The target was an ESX-1 secretion-associated protein from Gordonia.

Target sequence: MTAGGRRNRIAADVGTAADLSARLANAESRLGTVHSELVELLVDIDTAVGVGEGATAFRRGFGSASAESSELLRTAVSRLAEHRRALTSGVESLASADADAATAFESGEPR

Starting binder sequence: NKKEKKKRLFARLKRLFAEAAMVLMEIEELEEEAGLSGPPTKKQRPGILSFLDRFEELAEELEE

Predicted structure:
Amino acid sequence: MTAGGRRNRIAADVGTAADLSARLANAESRLGTVHSELVELLVDIDTAVGVGEGATAFRRGFGSASAESSELLRTAVSRLAEHRRALTSGVESLASADADAATAFESGEPR
Amino acid sequence: NKKEKKKRLFARLKRLFAEAAMVLMEIEELEEEAGLSGPPTKKQRPGILSFLDRFEELAEELEE
Repeated sequence: MTAGGRRNRIAADVGTAADLSARLANAESRLGTVHSELVELLVDIDTAVGVGEGATAFRRGFGSASAESSELLRTAVSRLAEHRRALTSGVESLASADADAATAFESGEPR
Repeated sequence: NKKEKKKRLFARLKRLFAEAAMVLMEIEELEEEAGLSGPPTKKQRPGILSFLDRFEELAEELEE
């Protein structure tokens, strides 16, 4: 599997990056679904808590926690999308740059 | 009724956060494989677990 080393390494790097990109996209989709369900659930919980002094105290802590958790998940999905796009761009760059010679040259010679 | 509904909603919240933590763990592993591991991603899973603990404390206080 190492015959023609540079070509095999380039193909393996592209295949590995494409696999990671696809797995990140799947994780992105799963996390986005969780975020959407969380936003809905937090509203339902707020409604179910009702009114009164106990509910007021709960909302004081719950409001902060719910906003922070929703923002954390939203940010995670956004950053994951950025990483997926970076991997996709990297894969396309390697594939299109006539990468056999250029990639081996770049990895052997700093710029 | 109302009390049971609240308990059911909180149980669902726990399951959602557990799933979020699992997905974030998978993402951390994938990012390490890709050499993309930055600080923000590694901090998100502990943050989610911390929020789950906060919600549980709030729920217990509400039922008292």

All structures and effects on binding described here were computed rather than measured.

## Variant 1: positions 10, 27 and 62

The binder received tyrosine in place of Phe10, glutamate in place of Ile27 and alanine in place of Leu62. In its first helix, Phe10 had rested against target Ile45 and Phe58, and Ile27 against target Ala27 and Leu80. Leu62, in its second helix, had touched target Val49 and Phe58.

By the model, this variant was less likely to bind than the starting design, and it was dropped. Tyr10 kept only target Ile45, Glu27 kept only target Leu80, and Ala62 made no lasting contact. Each substitution added polarity or removed bulk beside nonpolar residues, so any could have contributed.

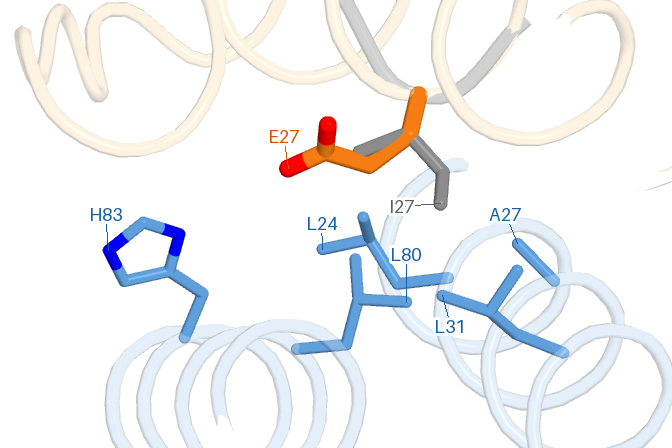
Glutamate (orange) in place of binder Ile27 (gray), with target residues in blue, including Ala27 and Leu80. Here and below, any dashes link polar atoms that lie close in one sampled model; some don't hold up in repeat predictions, and the text doesn't count them.

## Variant 2: position 10

Asparagine was tried alone in place of binder Phe10, whose ring lay against target Ile45 and Phe58.

The substitution was predicted to be harmful and was not kept. Asn10 had no persistent partner, and binder Lys6 lost touch with target Ala48. A small polar amide probably could not cover this hydrophobic patch as the phenyl ring had.

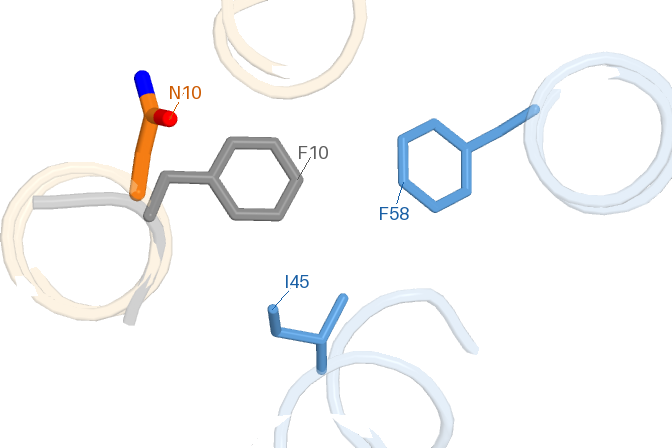
Asparagine in place of binder Phe10, with target Ile45 and Phe58.

## Variant 3: positions 10 and 16

The binder took arginine in place of both Phe10 and Leu16. Phe10 had covered target Ile45 and Phe58, while Leu16, further along the first helix, had touched target Glu37, Leu38 and Leu41.

This variant too was less likely to bind, by the model, and the starting design remained the best so far. Arg16 formed a salt bridge with target Glu37 but left Leu41, and Arg10 found no stable contact. The new charge pair apparently did not make up for the lost hydrophobic packing, although the two substitutions could not be judged separately.

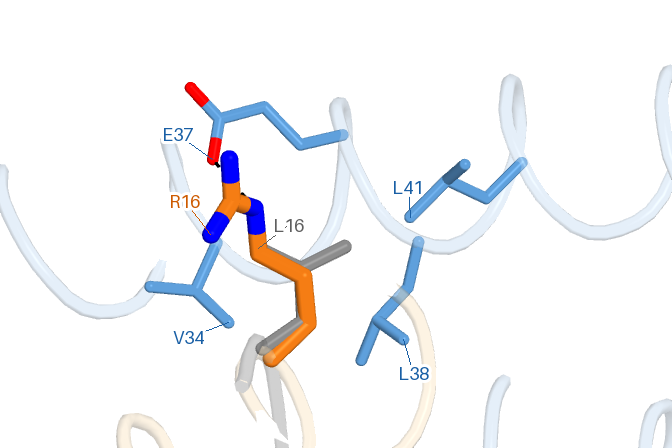
Arginine in place of binder Leu16, with target Glu37, Leu38 and Leu41.

## Variant 4: position 26

Glutamine went in place of Glu26, a residue of the binder's first helix that had formed a salt bridge with target Arg30.

The change was predicted to be harmless but brought no gain, so it was not adopted. Gln26 hydrogen-bonded to the same arginine, suggesting that a neutral polar partner served about as well as a charged one.

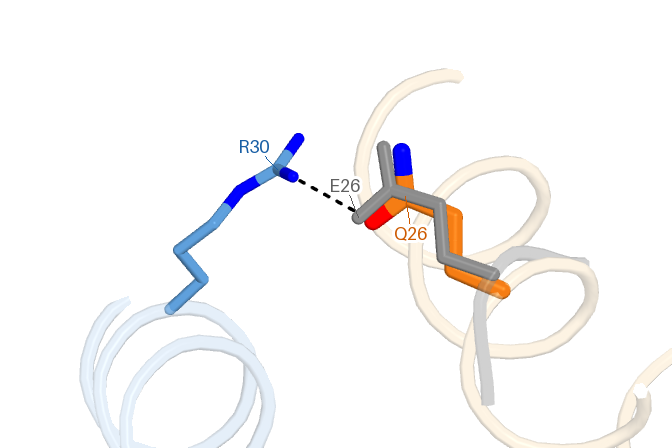
Glutamine in place of binder Glu26, with target Arg30.

## Variant 5: position 13

This variant had phenylalanine in place of Leu13, which sat in the binder's first helix against target Leu41 and Ile45.

The model made it less likely to bind, and it was discarded. Phe13 kept both partners and also reached target Leu38 and Phe62. In the second helix, however, binder Phe51 shifted away from target Glu68 and Leu72, and binder Arg54 from target Ala65. The ring may have been too bulky, gaining contacts of its own while disturbing the fit elsewhere.

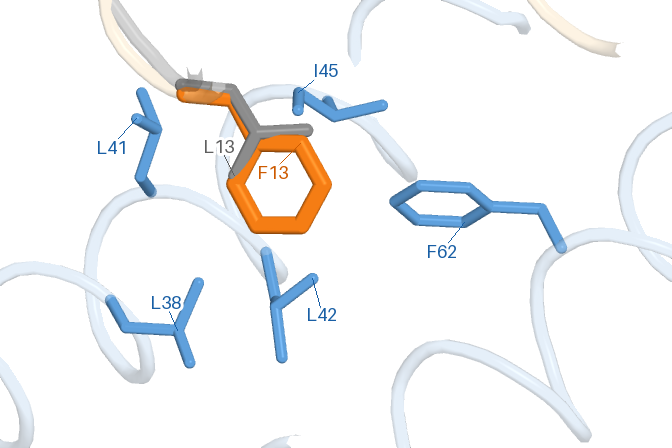
Phenylalanine in place of binder Leu13, with target Leu38, Leu41, Ile45 and Phe62.

## Variant 6: positions 6 and 9

Near the binder's amino terminus, isoleucine was put in place of Lys6 and lysine in place of Leu9. Lys6 had touched target Ala48, and Leu9 had lain along target Leu41, Asp44 and Ile45.

Together they were predicted to be helpful, and the variant became the best design so far. Ile6 touched target Ala48 and Val49. Lys9 retained the leucine's partners, added target Ala48 and formed a salt bridge with target Asp44. Lysine plausibly suited this mixed surface because its hydrocarbon stem could cover nonpolar residues while its amine met the acid.

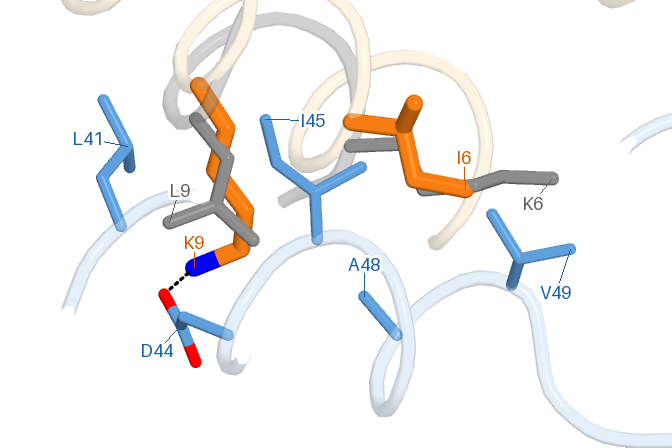
Isoleucine in place of binder Lys6 and lysine in place of binder Leu9, with target Leu41, Asp44, Ile45, Ala48 and Val49.

## Variant 7: position 61

Aspartate was introduced in place of Glu61, which lay late in the binder's second helix and had no regular contact with the target.

The variant was about as likely to bind as the best design so far, by the model, and was set aside. Asp61 also stayed clear of the target, so shortening the side chain presumably mattered little.

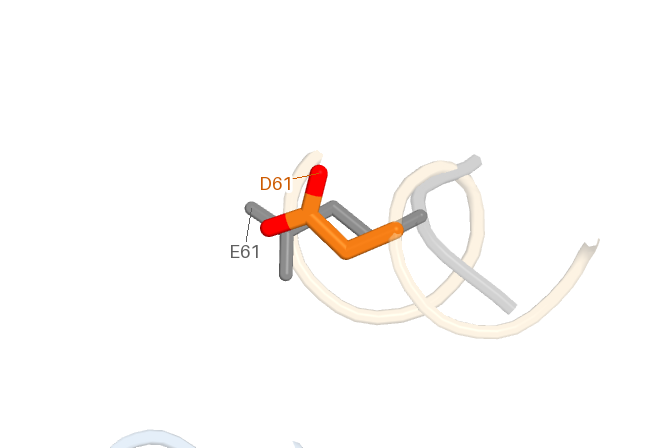
Aspartate in place of binder Glu61, with no target residue near enough to be shown.

## Variant 8: positions 27 and 41

The binder was given valine in place of Ile27 and alanine in place of Thr41. Ile27 had touched target Ala27 and Leu80, while Thr41, early in the second helix, had touched target Ala76.

The pair was predicted to be neutral and was not retained. Val27 kept only target Leu80, and Ala41 lost its contact. Glu27 had kept the same partner in variant 1, which hinted that the harm predicted there came from its charge or from the accompanying substitutions.

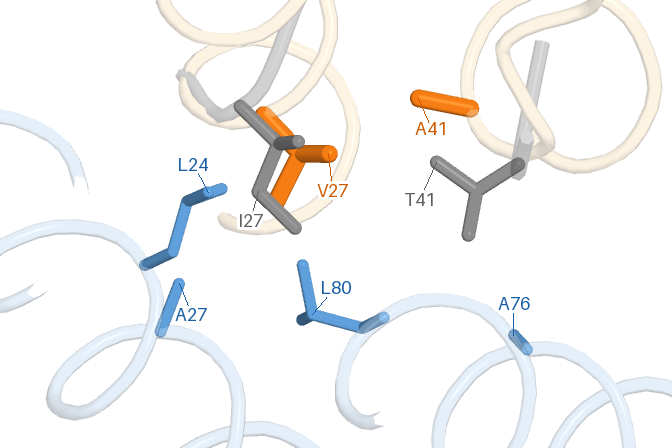
Valine in place of binder Ile27 and alanine in place of binder Thr41, with target Ala27, Ala76 and Leu80.

## Variant 9: positions 23, 36 and 44

This variant combined isoleucine in place of binder Val23, glutamate in place of Leu36 and tyrosine in place of Gln44. Val23, in the first helix, had touched target Ala27, Arg30 and Leu31. Leu36, in the loop, had only grazed target Leu20 and Leu87. Gln44, in the second helix, had met target Leu72 and Ala76.

By the model, the result was more likely to bind, and it became the best design so far. Ile23 kept the valine's partners, Glu36 hydrogen-bonded to target His83, and Tyr44 spread across target Leu72, Thr75, Ala76 and Arg79. The hydrogen bond and the broad ring were both plausible contributors, but no substitution was tested alone.

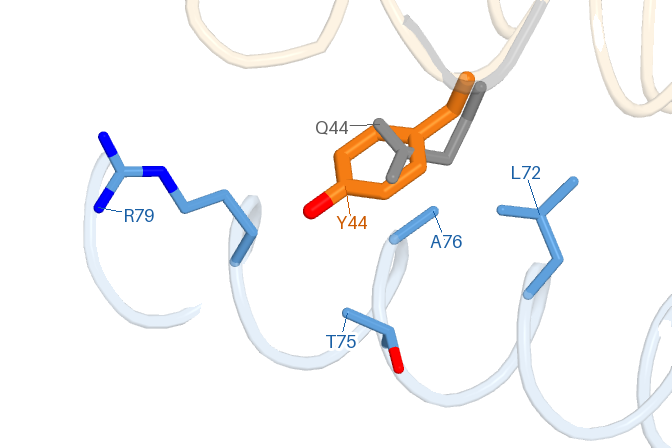
Tyrosine in place of binder Gln44, with target Leu72, Thr75, Ala76 and Arg79.

## Variant 10: position 40

In the binder's loop, glutamate was put in place of Pro40, which had leaned against target Arg79 and His83.

This substitution was predicted to be helpful and was carried into the new best design so far. Glu40 formed a salt bridge with target Arg79, and binder Glu36 gained a backbone hydrogen bond with target His83, although the bridge between binder Glu33 and target Arg23 disappeared. Charge pairing probably helped, and removing the rigid proline may have let the loop settle differently.

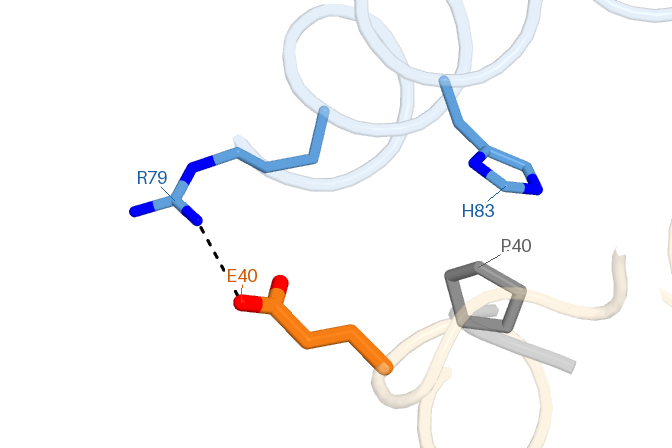
Glutamate in place of binder Pro40, with target Arg79 and His83.

## Variant 11: positions 19, 31 and 47

The binder received alanine in place of Glu19, methionine in place of Glu31 and isoleucine in place of Gly47. In the first helix, Glu19 had touched target Val34, and Glu31 target Leu24 and His83. Gly47, in the second, had only brushed target Leu72.

The combination was predicted to be harmful and was abandoned. Ala19 scarcely reached target Val34, Met31 kept the glutamate's partners, and Ile47 settled against target Leu72. Binder Glu36 lost its backbone hydrogen bond with target His83 and its contact with Leu87. A disturbed loop was one possible cause, but the contacts did not single out a substitution.

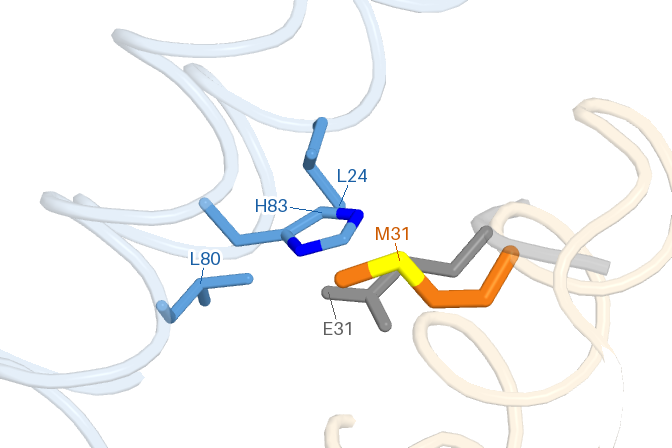
Methionine in place of binder Glu31, with target Leu24, Leu80 and His83.

## Variant 12: positions 46 and 62

The binder's second helix took glutamate in place of Pro46 and phenylalanine in place of Leu62. Pro46 had no consistent partner, whereas Leu62 had touched target Phe58.

The model left this variant neither more nor less likely to bind, and it was not kept. Glu46 stayed off the target, while Phe62 touched both target Val49 and Phe58. Position 62 seemed to have room for a larger hydrophobic residue, without a clear benefit.

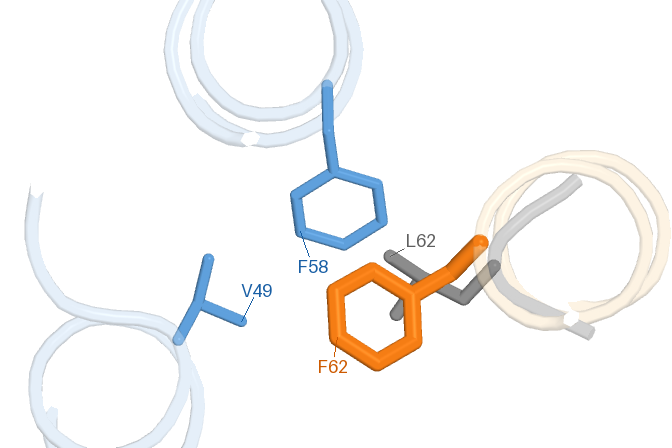
Phenylalanine in place of binder Leu62, with target Val49 and Phe58.

## Variant 13: positions 34 and 54

Leucine went in place of binder Ala34 and glutamine in place of binder Arg54. Ala34, ending the first helix, had skimmed target Leu20 and Leu87. Arg54, in the second, had touched target Ala65 and formed a salt bridge with Glu68.

Predicted to be harmless but no better, the pair was passed over. Leu34 reached target Ala17, Ser21 and Leu87, while Gln54 lost the bridge and hardly met target Ala65. A gain and a loss may have cancelled, or neither may have mattered much.

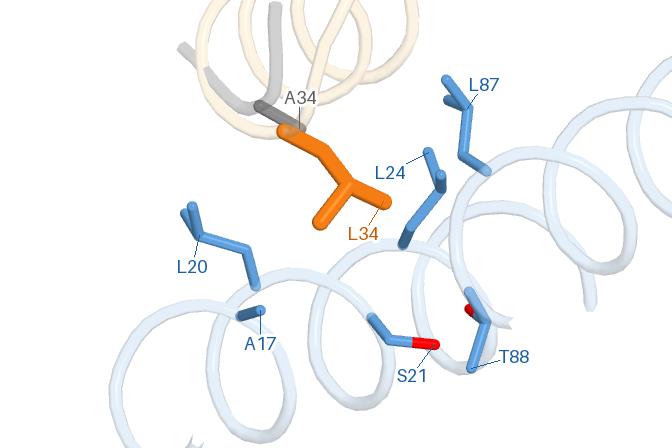
Leucine in place of binder Ala34, with target Ala17, Ser21 and Leu87.

## Variant 14: positions 16 and 44

This variant carried tryptophan in place of binder Leu16 and phenylalanine in place of binder Tyr44. Leu16 had touched target Val34, Glu37 and Leu38, and Tyr44 had touched target Leu72, Ala76 and Leu80.

Its predicted likelihood of binding was essentially unchanged, so the best design so far stood. Trp16 kept the same partners, though binder Arg12 lost its salt bridge with target Glu37. Phe44 kept the tyrosine's partners and added target Thr75 and Arg79, suggesting that the hydroxyl was dispensable.

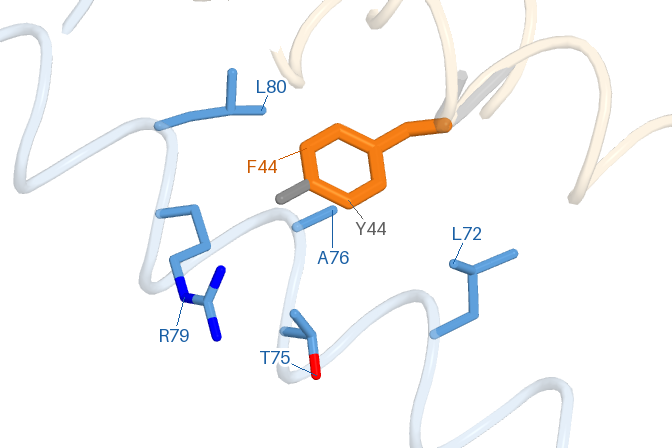
Phenylalanine in place of binder Tyr44, with target Leu72, Thr75, Ala76, Arg79 and Leu80.

## Variant 15: position 6

Glutamine was tried in place of binder Ile6, which had rested against target Ala48 and Val49.

The substitution was predicted to make little difference and was not adopted. Gln6 only brushed target Ile45, Ala48 and Val49. Close hydrophobic contact here thus seemed optional, which pointed indirectly to binder Lys9 as the more useful change in variant 6.

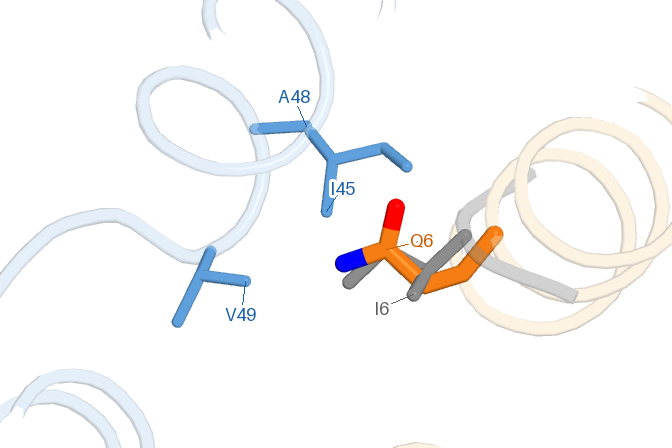
Glutamine in place of binder Ile6, with target Ile45, Ala48 and Val49.

## Variant 16: position 13

Tyrosine was put in place of binder Leu13, by then nestled among target Leu38, Leu41, Leu42 and Ile45.

By the model, this variant was far less likely to bind, and it was rejected. Tyr13 touched the same residues, so its partners alone did not explain the drop. Further away, binder Glu36 lost its backbone hydrogen bond with target His83. As with phenylalanine, the ring probably crowded the site, and a hydroxyl in such nonpolar surroundings may have added to the cost.

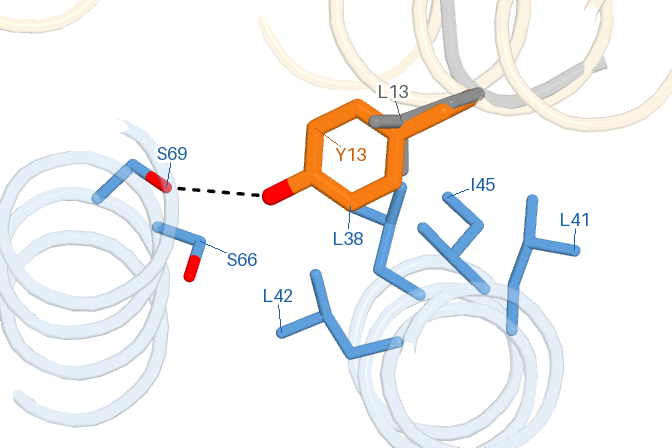
Tyrosine in place of binder Leu13, with target Leu38, Leu41, Leu42 and Ile45.

## The final design

Variant 10 was the best overall, carrying binder Ile6, Lys9, Ile23, Glu36, Glu40 and Tyr44. By the model, it was far more likely to bind than the starting design, and its interface was predicted with confidence.

Final binder sequence: NKKEKIKRKFARLKRLFAEAAMILMEIEELEEEAGESGPETKKYRPGILSFLDRFEELAEELEE

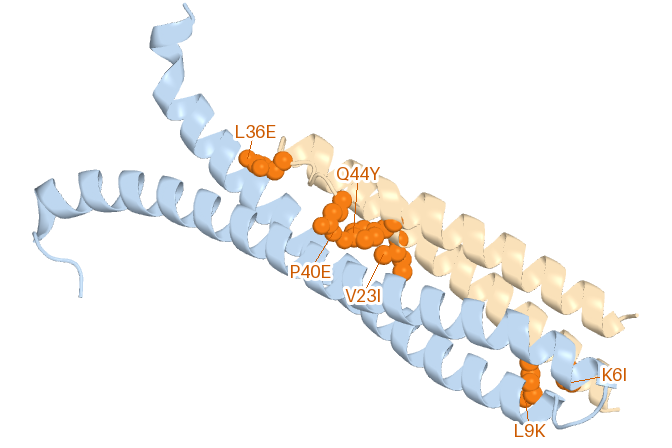
The final complex, with the target in pale blue, the binder in pale orange and side chains that differ from the start as orange spheres.

## What the predictions favored

The predictions favored a closely fitted hydrophobic core against the target's helices. The clearest preferences were for phenylalanine at binder position 10, against target Ile45, Phe58 and Phe62, and leucine at position 13, among target Leu38, Leu41, Leu42 and Ile45. Binder Phe17, Leu24, Leu30, Ile48, Phe51, Phe55 and Leu58 extended this nonpolar face but were never varied. Elsewhere there seemed to be latitude: leucine or tryptophan at binder position 16, isoleucine or valine at 23 and 27, tyrosine or phenylalanine at 44, and leucine or phenylalanine at 62.

Around the core, the predictions favored complementary polar groups. Binder Glu40, facing target Arg79, was the only substitution predicted to help on its own. Binder Lys9, facing target Asp44, and Glu36, beside target His83, arrived in helpful combinations. Glutamine could stand in at binder positions 6 and 26.

The changes to avoid, by the model, were polar or charged residues at binder position 10 and aromatic rings at 13, especially tyrosine. Variants with arginine at 16, glutamate at 27 or alanine at 62 were also disfavored, though each carried a substitution at position 10 as well.